Side-chain replacements in a nanobody against an Emticicia adhesin

A lysine on a loop of the target, an adhesin from Emticicia, placed a positive charge beside strands rich in leucine and other hydrophobic residues. A nanobody (VHH) was modelled against this site. The structures and binding effects described here, however plausible, were computed and never measured.

Target sequence: MIVFTPEAKKEILRTFSSPGIPDGYALRVGMKGGACSGSYLLGLDKASVHDEVYEIEGVVVVIDRRHLMYVIGTKIDYTQTDAGAGFVIMKE

Starting nanobody: QVQLVESGGGSVQAGGSLRLSCAASGSLSSFNSVAWFRQAPGKGREGVAVIDDGTYYADAVKGRFTISQDNAKNTLYLQMNSLKPEDTAMYYCAASNVLVTPNLDYLDFLFGYWGQGTQVTVSS

The predicted pose of the binder on its target:
Amino acid sequence: MIVFTPEAKKEILRTFSSPGIPDGYALRVGMKGGACSGSYLLGLDKASVHDEVYEIEGVVVVIDRRHLMYVIGTKIDYTQTDAGAGFVIMKE
Amino acid sequence: QVQLVESGGGSVQAGGSLRLSCAASGSLSSFNSVAWFRQAPGKGREGVAVIDDGTYYADAVKGRFTISQDNAKNTLYLQMNSLKPEDTAMYYCAASNVLVTPNLDYLDFLFGYWGQGTQVTVSS
């Protein structure tokens, strides 16, 4: 199960409230890169036949089945620092 | 604290070239994604080019623009060739702590580090 902090959920829901986003787009949570240094990936995407689709706290999330074991149990946060703001994805 | 500062914008005739630079006060290589975005008057901000695990371009600029990164100078570049009036926009350097999907549409919410922008104006 993926967990959003309140800050991350607010930012994601604000984005999906934007009038320019086509119907059928969801938040993709996945992995990219090599086995020893794989990194988490975010974006807007449509579900395909290879995806599992979830609704988590009002956010529709699509996850490629091959990535499920790596992304289940992650926390998605949106942090603000003096240097900037941004999403952070961490295990647990 | 990481600051991003763009330079190299200006006015140019159609068919001309410009090279944009983005100087970072911190290490650019520490970000998972670095990118150029642009915003034309009355339009939303759109992705132009991204370096993350690969290099990706918007369809409108493929073959004309080249993104590159010089880690020794801690600088991100955008070489813009064969410029068209529709390339007129404010251009922004941006960085993120996540990798992004290759489709550059609707990506701006994933970037949390932004420069102030540099204007590019292409006259016909």

Numbering runs sequentially along each chain and follows no antibody scheme. In the starting model, the binder's CDR2 met the target's Lys32 while CDR3 lay along the strand carrying Leu42. Each trial was built on the best design so far, called the baseline. Replaced residues always belong to the binder, and the partners they touched to the target.

1. F31V and L99Y were made together. Phe31 in CDR1 had no steady contact, while Leu99 in CDR3 lay against Lys32, Ser39 and Leu41 and made backbone hydrogen bonds with Tyr40 and Leu42. Predicted binding was indistinguishable from the baseline, which stayed. Tyr99 covered the same residues without the Tyr40 bond, and Val31 found no partner.

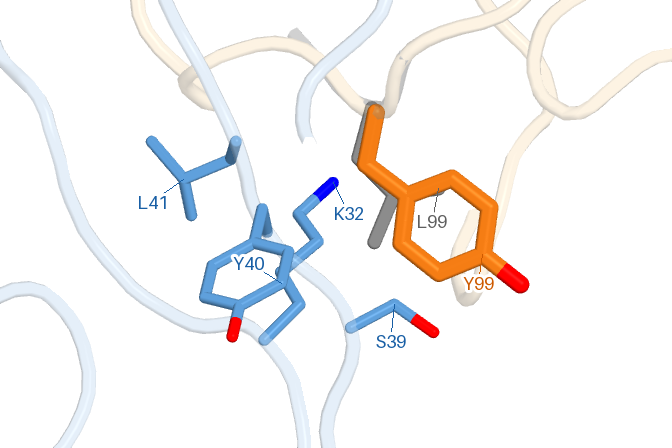
L99Y beside the target's Lys32, Ser39 and Leu41, with the old side chain gray, the new one orange and target residues blue. Only one of the repeated predictions is pictured each time, with dashes for its possible hydrogen bonds; some don't hold up in repeat predictions, and the text doesn't count them.

2. Y106V replaced a CDR3 ring that rested on Pro22, Tyr25 and Leu44. Our computational screen predicted weaker binding, and it was dropped. Valine reached Ile21 and Leu44 but was probably too short to span the patch.

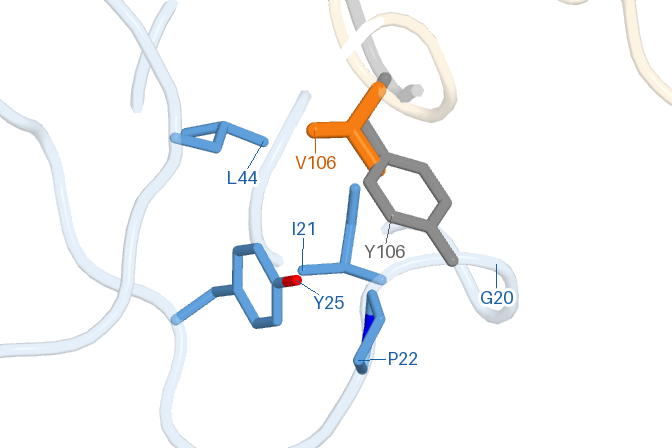
Y106V near the target's Ile21, Pro22, Tyr25 and Leu44.

3. F109P removed a CDR3 ring set against Thr15, Leu44 and Phe87. The consequence was a predicted loss, so Phe109 stayed. Proline touched only Thr15, and two bonds to the target's Lys32 vanished, suggesting both lost hydrophobic cover and a disturbed loop.

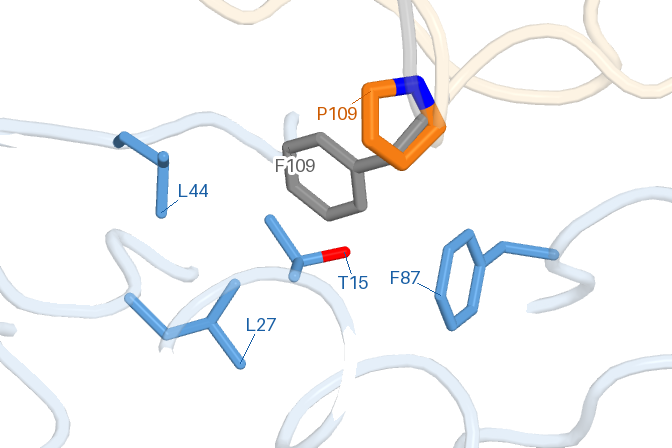
F109P with the target's Thr15, Leu44 and Phe87.

4. V100N changed a CDR3 residue whose backbone hydrogen-bonded to Lys32. Modelled binding was inferior, and the baseline stood. Asparagine kept that bond, so the contacts did not explain the result.

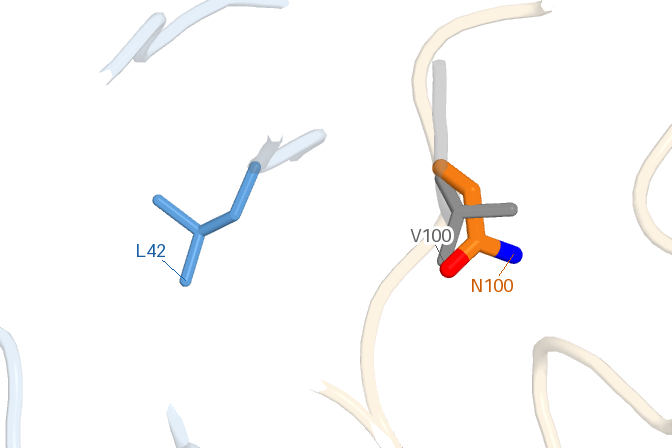
V100N beside the target's Leu42.

5. Y106F, on the Pro22 patch, was paired with Y113H, where the CDR3 tyrosine lay on Ala83 and Gly84. Binding was predicted to be unchanged, and neither was kept. Phe106 met Gly20, Ile21, Pro22 and Leu44, while His113 only grazed the target. The ring at 106 seemed to matter more than its hydroxyl.

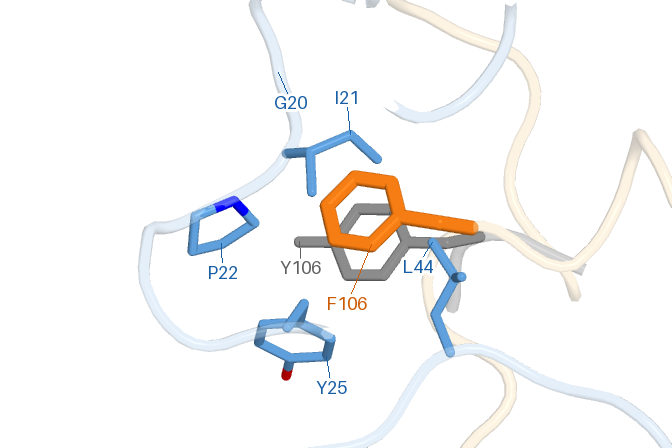
Y106F among the target's Gly20, Ile21, Pro22 and Leu44.

6. Y106A removed that ring, and L110F enlarged a CDR3 side chain seated on Leu42 and Phe87. The pair brought a large predicted loss and was discarded. No reliable binding arrangement emerged; a gap at 106, crowding at 110 or both could have been responsible.

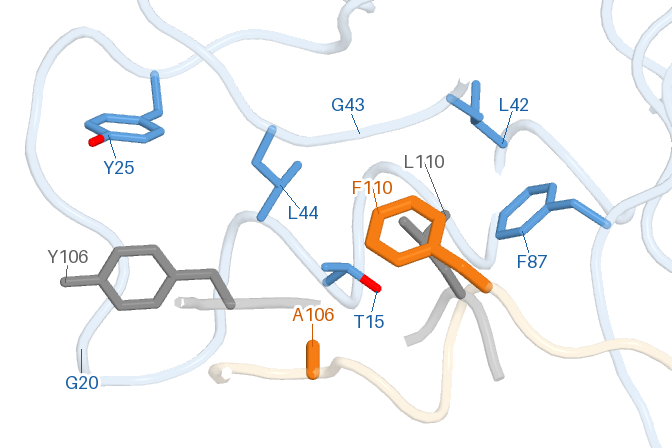
L110F and Y106A with the target's Tyr25, Leu42, Leu44 and Phe87.

7. Y106I put a branched side chain in place of the ring on Pro22, Tyr25 and Leu44. Computed binding was inferior, so tyrosine remained. Like valine, isoleucine reached only Ile21 and Leu44, and the binder's Tyr56 lost its hydrogen bond to Lys32. Hydrophobicity apparently could not substitute for a broad, flat face.

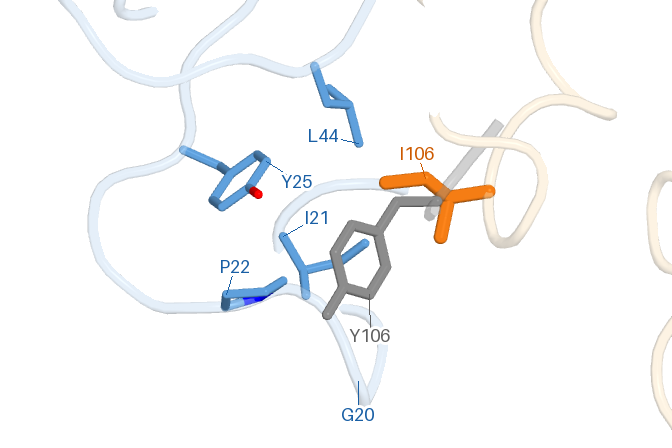
Y106I near the target's Ile21, Pro22, Tyr25 and Leu44.

8. P102D changed a CDR3 proline with no steady target contact. The screen predicted stronger binding, and this became the baseline. Asp102 formed a salt bridge with Lys32, which probably outweighed the loss of the hydrogen bond from the binder's Tyr56 to the same lysine.

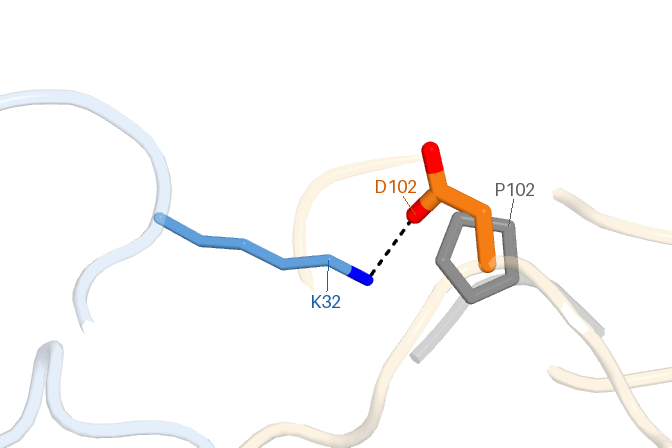
P102D beside the target's Lys32.

9. D53V, in CDR2 against Lys32, was combined with Y106A on the Pro22 patch. The result was a predicted loss, and both were rejected. Val53 still touched the lysine but carried no charge, and Ala106 merely brushed Ile21 and Leu44. New hydrogen bonds from the binder's Tyr56 and Asn103 apparently did not compensate.

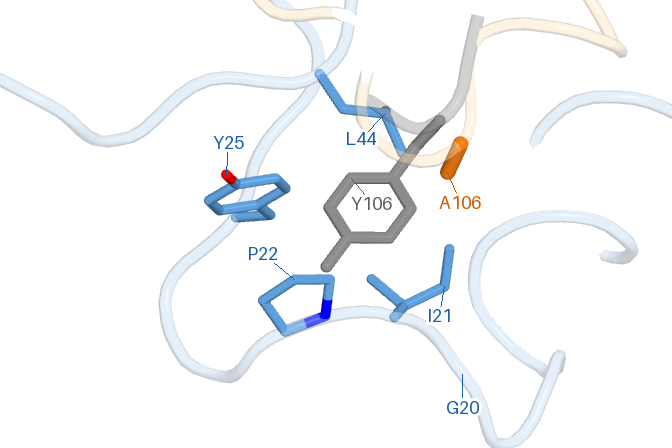
Y106A with the target's Ile21, Pro22, Tyr25 and Leu44.

10. T101M and L110R came together in CDR3. Thr101 touched Arg28 and Gly43 and paired its backbone with Leu42, while Leu110 sat on Leu42 and Phe87. Modelled binding was far inferior, and neither was retained. The complex could not be placed with confidence. Methionine may have crowded the strand, or arginine may have forced a charge onto a hydrophobic surface.

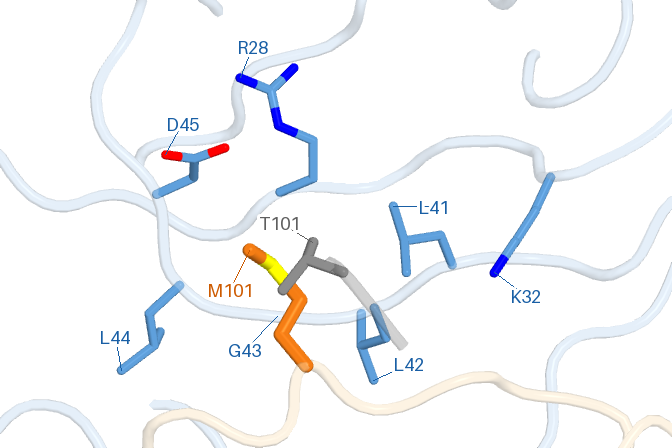
T101M near the target's Arg28, Leu42 and Gly43.

11. V34I, at a CDR1 position with no steady contact, accompanied L99Y, where leucine lay on Lys32, Ser39 and Leu41. Binding was predicted to strengthen, and both entered the baseline. Tyr99 preserved the packing and both backbone bonds, Ile34 stayed off the target, and the binder's Tyr113 gained a hydrogen bond to Thr81. A subtle repositioning was possible, but neither replacement could be credited alone.

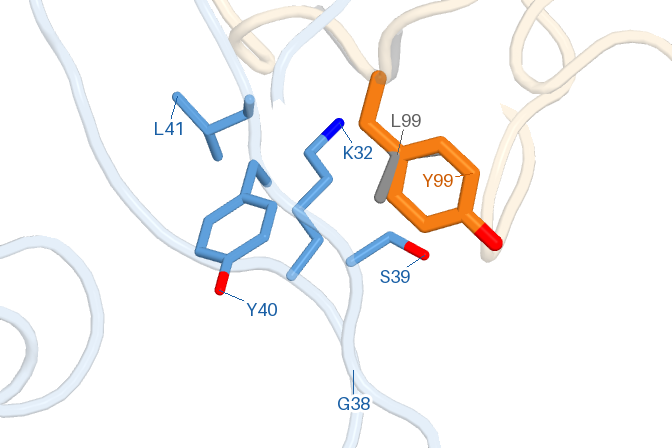
L99Y with the target's Lys32, Ser39, Tyr40 and Leu41.

12. F109Q replaced the ring on Thr15, Leu44 and Phe87, and G112Y a CDR3 glycine that skimmed Gly84 and Ala85. A large predicted loss followed, leaving the baseline unchanged. Gln109 no longer reached Phe87, while Tyr112 met Tyr78 and Phe87. Despite new hydrogen bonds elsewhere, the binder's Asp102 lost its salt bridge. Polarity at 109 or bulk at 112 may have shifted the loop.

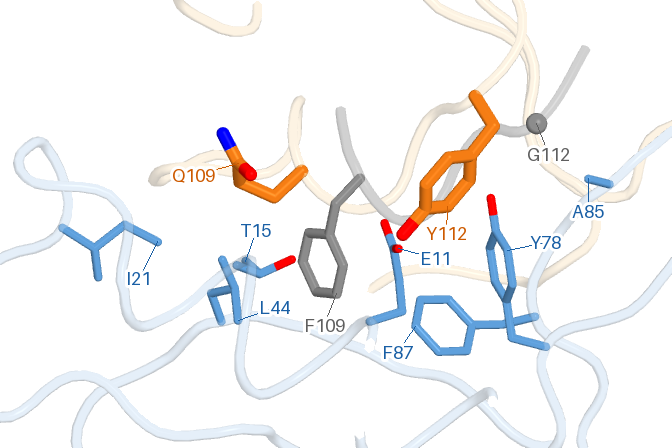
F109Q and G112Y with the target's Thr15, Leu44, Tyr78 and Phe87.

13. Y99I and F109M replaced two rings, one on Lys32, Ser39 and Leu41, the other on Thr15, Leu44 and Phe87. Computed binding was far inferior, and both rings stayed. The new side chains kept the same partners, but the binder lost the Asp102 salt bridge and a hydrogen bond from Asp53 to Gly33. Touching the same residues probably did not mean fitting them equally well.

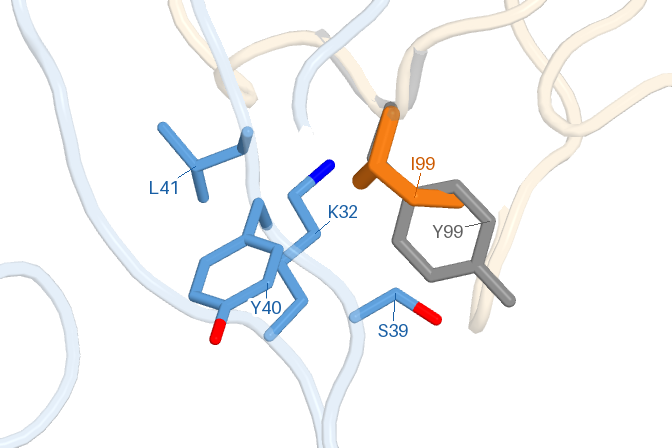
Y99I beside the target's Lys32, Ser39 and Leu41.

14. Y56H altered a CDR2 ring resting on Lys32. The screen predicted essentially unchanged binding, so it was not adopted. His56 hydrogen-bonded to the lysine while the binder's Asp53 lost its bond to Gly33, perhaps an even trade.

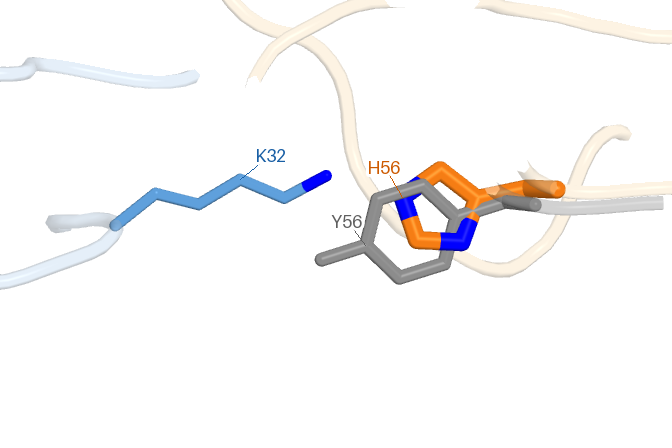
Y56H beside the target's Lys32.

15. F31V, where phenylalanine had no steady contact, was paired with Y113N, where tyrosine bonded to Thr81 and lay on Ala83 and Gly84. The consequence was a predicted gain, and both were carried forward. Val31 and Asn113 each touched Ala83. The binder's Val2 and Asn97 gained hydrogen bonds to the backbones of Asp82 and Phe87, and its Asp53 formed a salt bridge with Lys32. Together, the smaller side chains may have let the target's loop settle closer.

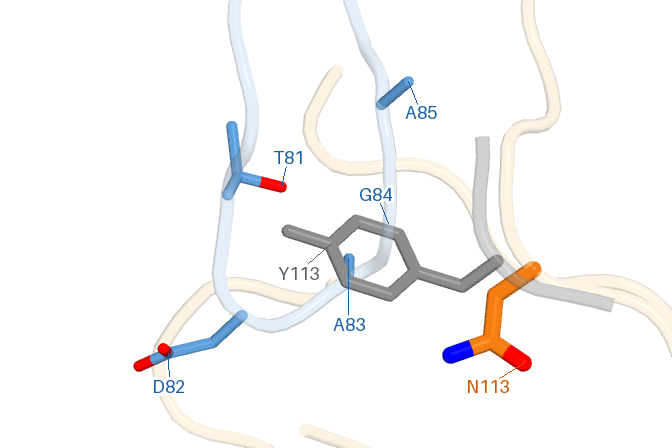
Y113N near the target's Thr81, Ala83 and Gly84.

16. G112D added a charge where glycine skimmed Ala83, Gly84 and Ala85. Modelled binding was inferior, so glycine stayed. Asp112 hydrogen-bonded to Tyr78, and two binder serines bonded to Asp82, but the binder's Val31 left Ala83 and its Tyr106 lost a bond to Gly20. Any sizeable side chain here may displace its neighbours.

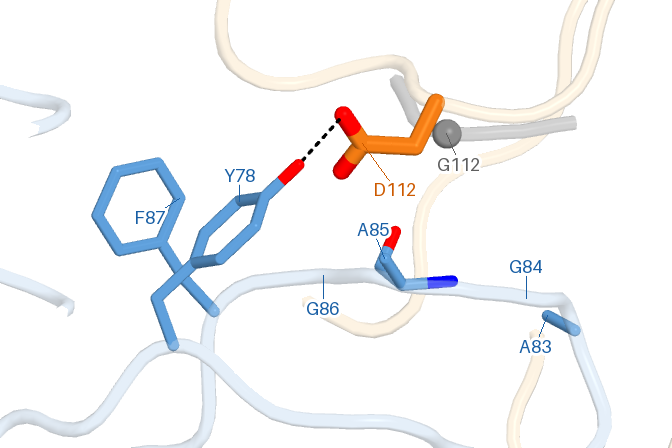
G112D with the target's Tyr78, Ala85 and Phe87.

17. Y99L restored leucine against Lys32, Ser39 and Leu41, while Y106D replaced the ring that now covered Ile21, Pro22, Tyr25 and Leu44 and bonded to Gly20. Binding was predicted to weaken, and both were dropped. Leu99 kept its contacts, but Asp106 touched only Ile21, and the Asp102 salt bridge disappeared. A small, charged residue probably suited this patch poorly, though its effect was not isolated.

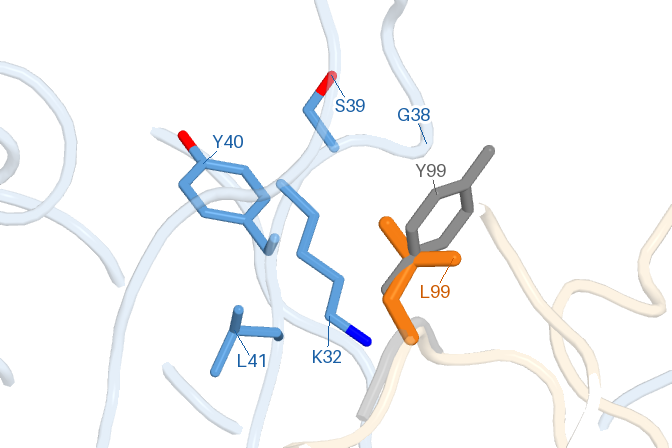
Y99L beside the target's Lys32, Ser39 and Leu41.

The best design came from trial 15 and carried F31V, V34I, L99Y, P102D and Y113N. Its interface was confidently modelled, and its predicted binding was far better than that of the start.

Final nanobody: QVQLVESGGGSVQAGGSLRLSCAASGSLSSVNSIAWFRQAPGKGREGVAVIDDGTYYADAVKGRFTISQDNAKNTLYLQMNSLKPEDTAMYYCAASNVYVTDNLDYLDFLFGNWGQGTQVTVSS

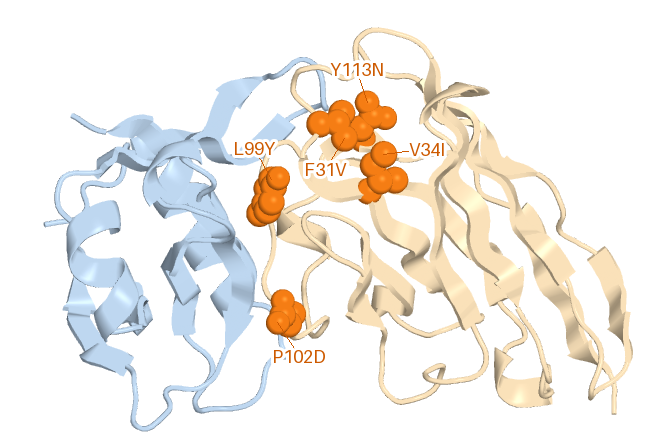
The final complex, with the target pale blue, the binder pale orange and side chains that differ from the start as orange spheres.

The predictions favored surrounding the target's Lys32 with acidic side chains, supplied by the binder's Asp52, Asp53 and Asp102. Binder residues 99 and 101 paired their backbones with the target's Leu42, and Tyr99, Val100 and Thr101 were the side chains retained there. The target's hydrophobic surface was best served by an aromatic ring at 106 over Pro22 and Leu44, phenylalanine at 109 against Thr15, Leu44 and Phe87, and leucine at 110 on Leu42 and Phe87. Near the target's Ala83, the models favored Val31 and Asn113 as a pair, with glycine left at 112.

The predictions argued against non-aromatic residues at 106 and 109, asparagine at 100, and larger or charged residues at 110 and 112, although much of that evidence came from paired replacements. Extra hydrogen bonds did not rescue designs that gave up the hydrophobic cover.